Q: This site on thymidine kinase from Actinomycetes offers a strand with backbone groups to hydrogen-bond, beside a helix mixing greasy and polar side chains. How does a minibinder cover the hydrophobic parts while satisfying the polar ones?

The target sequence is MTELSALSAVPSGARDAVLKFYFGPMDCGKSTLALQMNYNHGRQGRRGLVLTKHDRSGGPKVTSRIGLGLEAIEVEDSLDLVRLVTSHDRIDYLICDEACFYTVPQIEQLADLVDEHGVDVYAFGLASDFRSVMFPAAQRLFELADEVCRLQVEVLCWCGRPGQLNARVVGGVMARTGEQVVIGDTDASPVRYQVLCRRHHRSGRLGEGADRSVLTPGGPAGL

The starting binder is SDEFKEAARKFYVEIRKKFPEAAFQMTIFTIERGRHTYLFLILEYPEGADPEEVEEFIKSQFPDHADTIEEFINEDGNHVFSLRKEN

A: Every structure and change in binding here is a computed prediction, not a measurement. The binder's first strand pairs with target Glu154 and Leu156, its first helix lies over Leu156 and Trp158, and its sheet faces the target helix bearing Leu33 and Gln36. Each mutant is compared with the reference, the best design so far.

Q: What does R9H+F72V do?

A: Predicted binding is about the same, so the reference stays. Binder His9 hydrogen-bonds to target Glu154 where Arg9 makes a salt bridge. In the third strand, Val72 touches target Tyr39, whereas Phe72 rests on Thr32 and Gln36. The binder shifts and gains a backbone hydrogen bond, perhaps offsetting the losses.

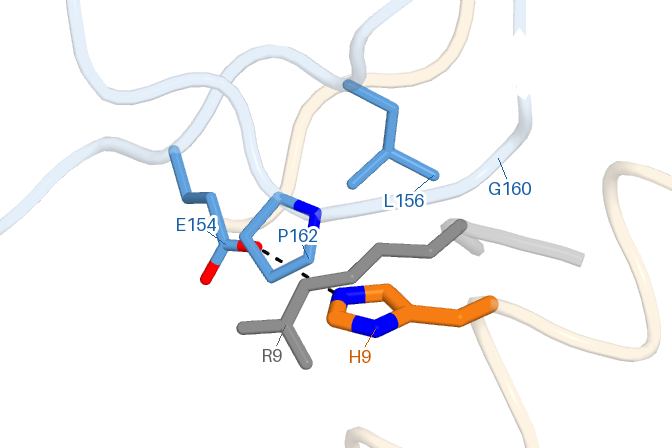
R9H beside target Glu154, Leu156 and Pro162, with the old side chain gray, the new one orange and target residues blue. In every panel, a dashed line is a polar contact in that particular model; a bond that most other predictions lack is treated as absent in the text.

Q: And Y12W+E70W?

A: This mutant is a poorer predicted binder. In the reference, binder Tyr12 lies against target Leu156, Cys157 and Trp158, while Glu70 bonds to target Gln36 and Arg43. The mutant cannot be placed reliably, so crowding and a lost salt bridge are only possible explanations.

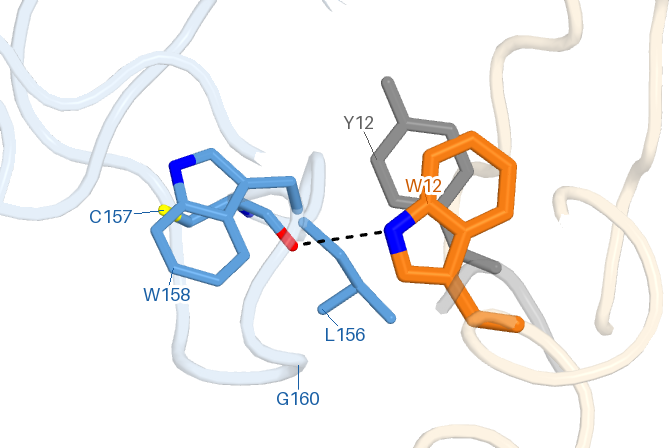
Y12W near target Leu156, Cys157 and Trp158.

Q: How does M26K+E75G fare?

A: It too is a poorer predicted binder. Binder Met26 normally pairs its backbone with target Leu156, and loop residue Glu75 hydrogen-bonds to target Ser31. A charge beside that leucine may be unwelcome, but the new arrangement is uncertain and neither mutation is isolated.

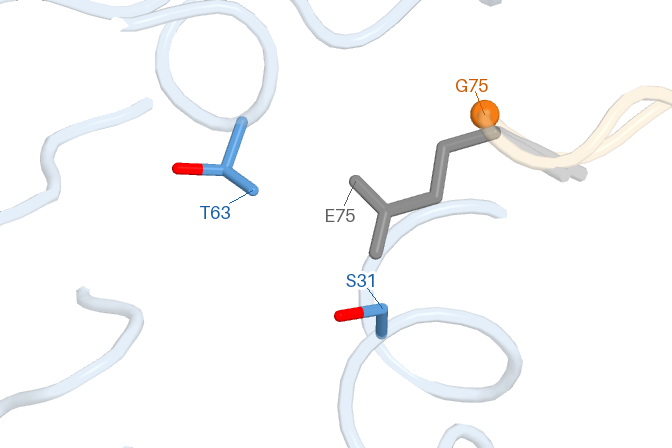
E75G overlaid on the reference pose, near target Ser31 and Thr63.

Q: What about N74D alone?

A: Predicted binding is essentially unchanged, and the mutation is set aside. Binder Asn74, in the third strand, only grazes target Thr32, while Asp74 hydrogen-bonds to it. That bond may merely repay the cost of stripping water from a carboxylate.

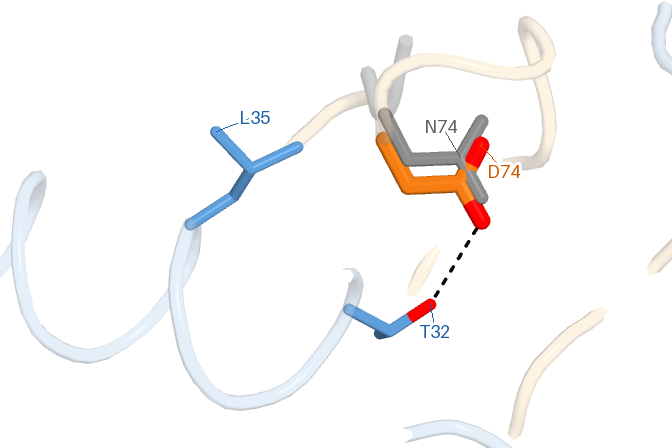
N74D beside target Thr32 and Leu35.

Q: And R16P+Q25S?

A: This is a comparable predicted binder, so the reference holds. Binder Arg16 leans on target Trp158 and Gln25 hydrogen-bonds to the backbone of target Val195; neither replacement keeps a lasting contact. The binder moves, however, pairing its Thr30 and Glu32 with target Gln152 and Arg150, which may compensate.

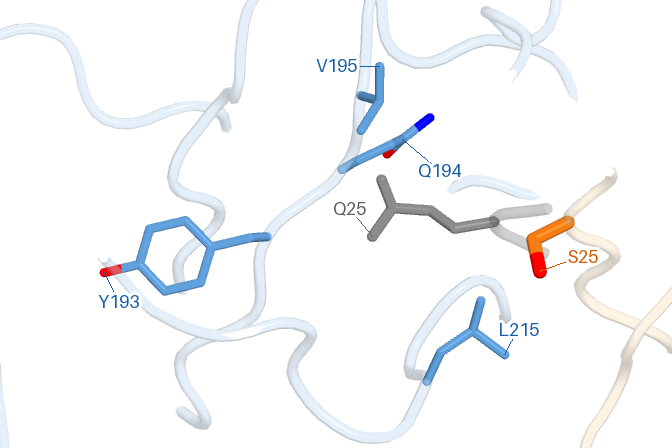
Q25S near target Tyr193, Gln194 and Val195.

Q: What happens with R9E+R16D?

A: The result is a far poorer predicted binder, with no dependable placement. The binder's helix loses the arginines that meet target Glu154 and Trp158. Since earlier mutants tolerate histidine and proline at these positions, the likely trouble is added negative charge, perhaps repelling Glu154.

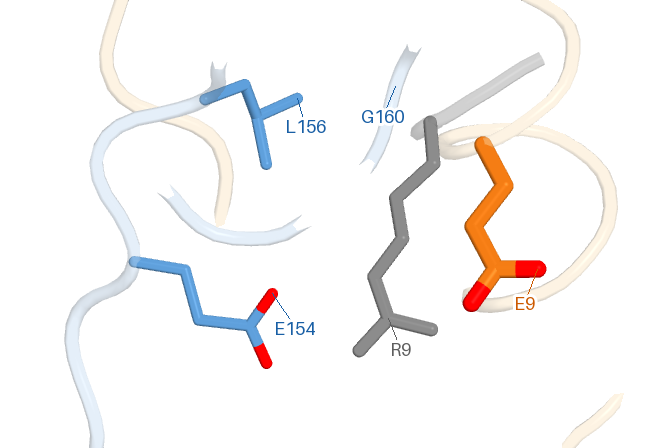
R9E overlaid on the reference pose, near target Glu154 and Leu156.

Q: What of Y12F+E75G?

A: It is a better predicted binder and becomes the reference. Binder Phe12 keeps the tyrosine's neighbors, while Gly75 gives up target Ser31 and just brushes Gly69. The binder resettles, with Thr30 and Glu32 extending the backbone pairing to target Gln152 and Arg150. A more flexible loop might allow this, though the pair alone cannot assign credit.

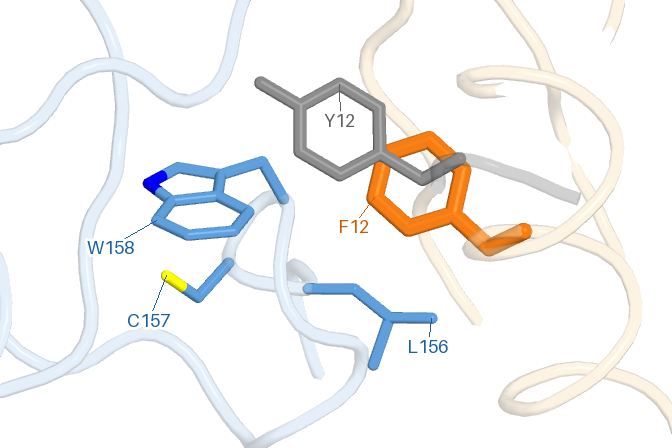
Y12F against target Leu156, Cys157 and Trp158.

Q: And E70M?

A: That makes a poorer predicted binder. Binder Glu70, in the third strand, forms a salt bridge with target Arg43. Neutral Met70 touches target Thr2 instead, which suggests that the charge pair is worth keeping.

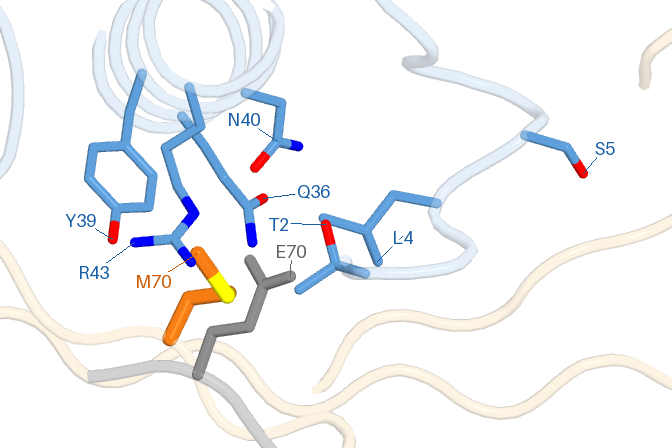
E70M with target Thr2, Gln36, Tyr39 and Arg43.

Q: How about F29I+N74D?

A: A better predicted binder results, and both mutations carry forward. In the first strand, binder Ile29 retains the phenylalanine's contacts with target Gly29, Leu33 and Val153, and trades Thr32 for Leu151. As the pose adjusts, binder Phe40 picks up Thr32. Asp74 only skims target Leu35, as Asn74 does Ile66. Because N74D alone is neutral in the starting design, a snugger fit of the branched isoleucine is the likelier cause.

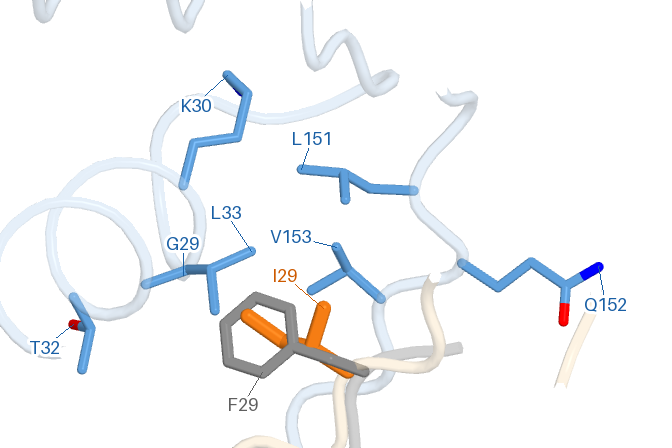
F29I among target Gly29, Leu33, Leu151 and Val153.

Q: What does F12W+E71Q give?

A: A much poorer predicted binder, whose position is unresolved. In the reference, binder Phe12 sits on target Leu156, Cys157 and Trp158, while Glu71 hardly reaches target Tyr39. Both mutants containing Trp12 lose ground, hinting that the larger ring fits badly, although each carries another mutation.

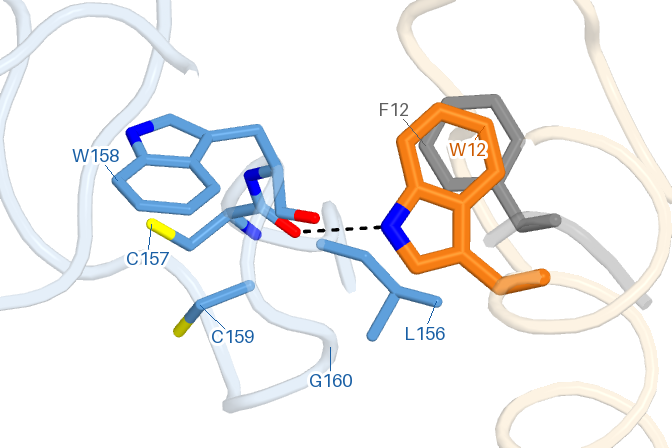
F12W near target Leu156, Cys157 and Trp158.

Q: And F12Y?

A: Restoring tyrosine gives a better predicted binder, the new reference. Binder Tyr12 contacts target Leu156 and Trp158, dropping the phenylalanine's Cys157 contact, and binder Ile31 gains target Cys149. No hydrogen bond from the hydroxyl to the target appears, so the contacts leave the gain largely unexplained. It does suggest that E75G drives the advantage of Y12F+E75G.

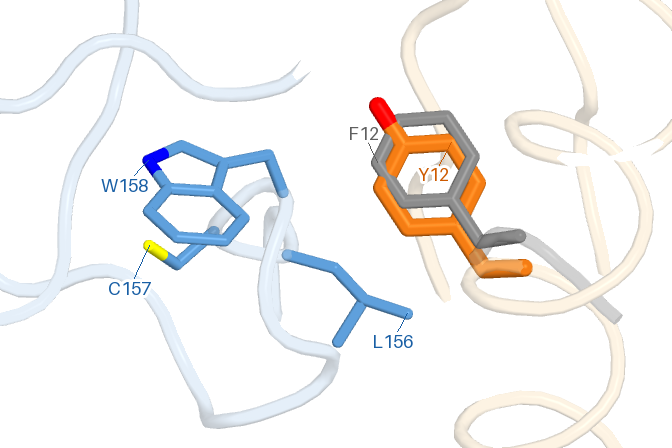
F12Y beside target Leu156, Cys157 and Trp158.

Q: Where does K5R+V80S land?

A: It is a far poorer predicted binder. Binder Lys5 barely meets target Gln152, whereas Arg5 forms a salt bridge with Glu154. In the fourth strand, Val80 and Ser80 both make only glancing contact. Yet the binder shifts, and its Ile29 leaves target Leu151 while its Tyr38 leaves Leu33 and Gln36. New charge pairs apparently cannot replace that packing.

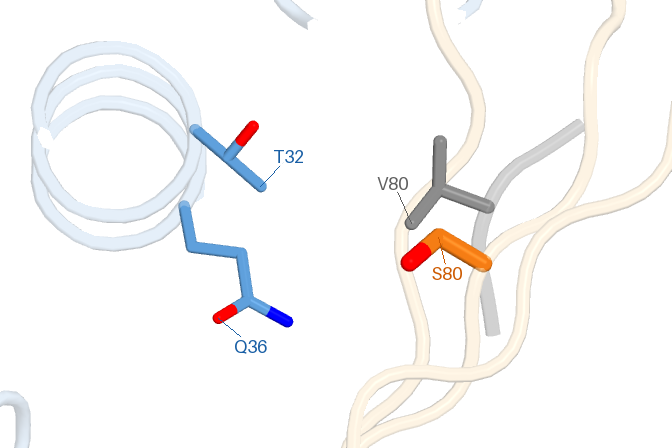
V80S near target Thr32 and Gln36.

Q: And F40E+E47D?

A: This one is a poorer predicted binder. Binder Phe40, in the second strand, covers target Thr32, Leu33 and Gln36; Glu40 offers only a hydrogen bond to Gln36, and binder Ile29 slips off target Leu33 and Leu151. Loop position 47 makes no steady contact either way, so losing the ring probably matters more.

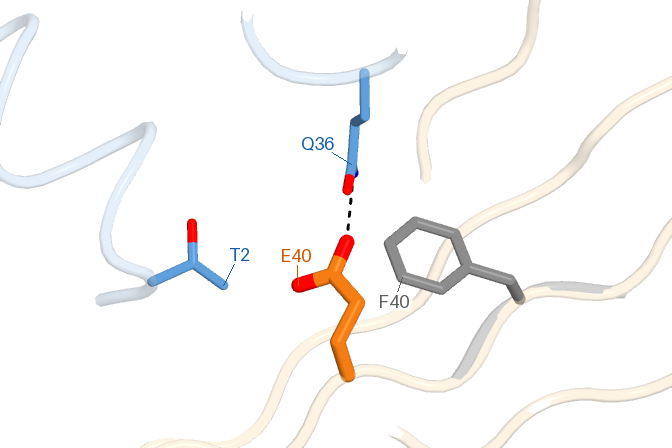
F40E near target Thr2 and Gln36, with the reference binder overlaid on the mutant pose.

Q: What comes of I29Y+G75E?

A: The pair yields a far poorer predicted binder, with no trustworthy pose. Binder Ile29 nestles among target Gly29, Leu33, Leu151 and Val153, where tyrosine may be too bulky and polar. Binder Gly75 lies lightly against the target loop from Gly67 to Gly69, which may leave little room for glutamate. Either mutation could be responsible.

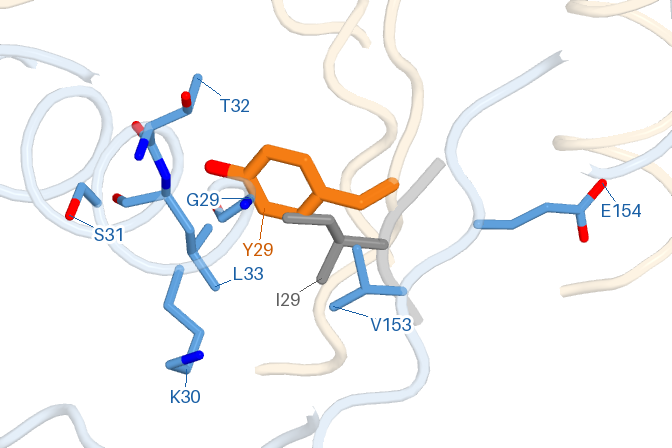
I29Y overlaid on the reference pose, among target Gly29, Leu33 and Val153.

Q: And K17L+S82N?

A: Again, a much poorer predicted binder. Binder Leu17 loses the lysine's faint contact with target Glu208, while Asn82 hydrogen-bonds to target Gln36, which Ser82 scarcely reaches. The accompanying shift separates binder Ile28, Ile29 and Tyr38 from target Glu154, Leu151 and Leu33, respectively, in their side-chain packing, plausibly outweighing the new bond.

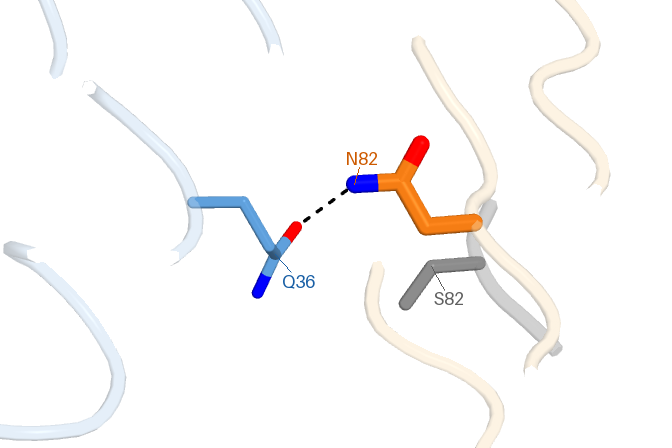
S82N beside target Gln36.

Q: What does Y45F do?

A: It produces a poorer predicted binder. Neither ring at this binder loop position steadily touches the target, so direct contacts offer no explanation. The pose changes and the same packing by binder Ile28, Ile29 and Tyr38 is lost, suggesting an indirect effect.

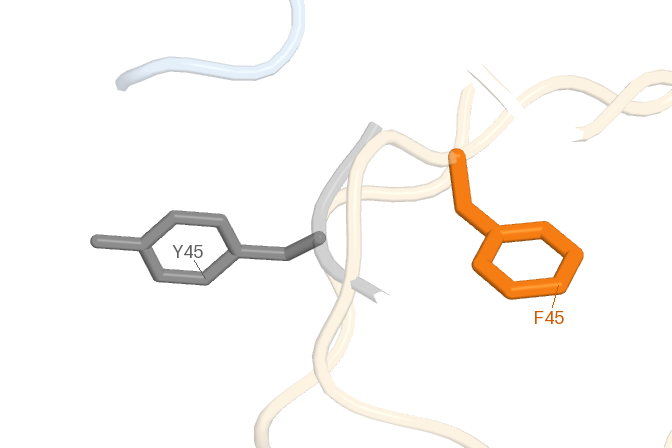
Y45F with the reference binder overlaid on the mutant pose and no target residue close enough to draw.

Q: Which design is best overall?

A: The one carrying F29I+N74D+E75G, with its original Tyr12, is a far better predicted binder than the start, and its interface is modelled with confidence.

Its sequence is SDEFKEAARKFYVEIRKKFPEAAFQMTIITIERGRHTYLFLILEYPEGADPEEVEEFIKSQFPDHADTIEEFIDGDGNHVFSLRKEN

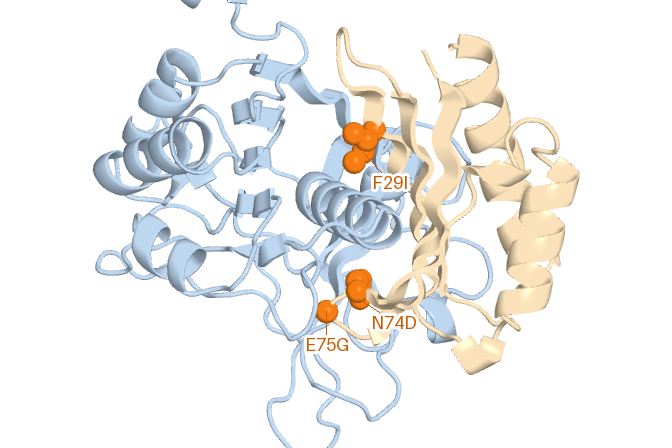
The whole final complex, with the target pale blue, the binder pale orange and the side chains that differ from the start as orange spheres.

Q: What does this target want from a binder?

A: The predictions favor a strand whose residues 26, 28, 30 and 32 pair backbones with target Leu156, Glu154, Gln152 and Arg150. Alongside, they favor hydrophobic binder side chains: Ile29 and Ile31 against target Leu33 and Leu151, aromatic Tyr38 and Phe40 on the target helix, and Tyr12 on target Leu156 and Trp158. Binder Arg9 and Glu70 complement target Glu154 and Arg43, and glycine seems to suit loop position 75.

They disfavor methionine in place of Glu70 and, judging from paired mutations, acids at binder positions 9, 16 and 40, tryptophan at 12 and tyrosine at 29. They also argue against gaining a polar bond at the expense of hydrophobic packing.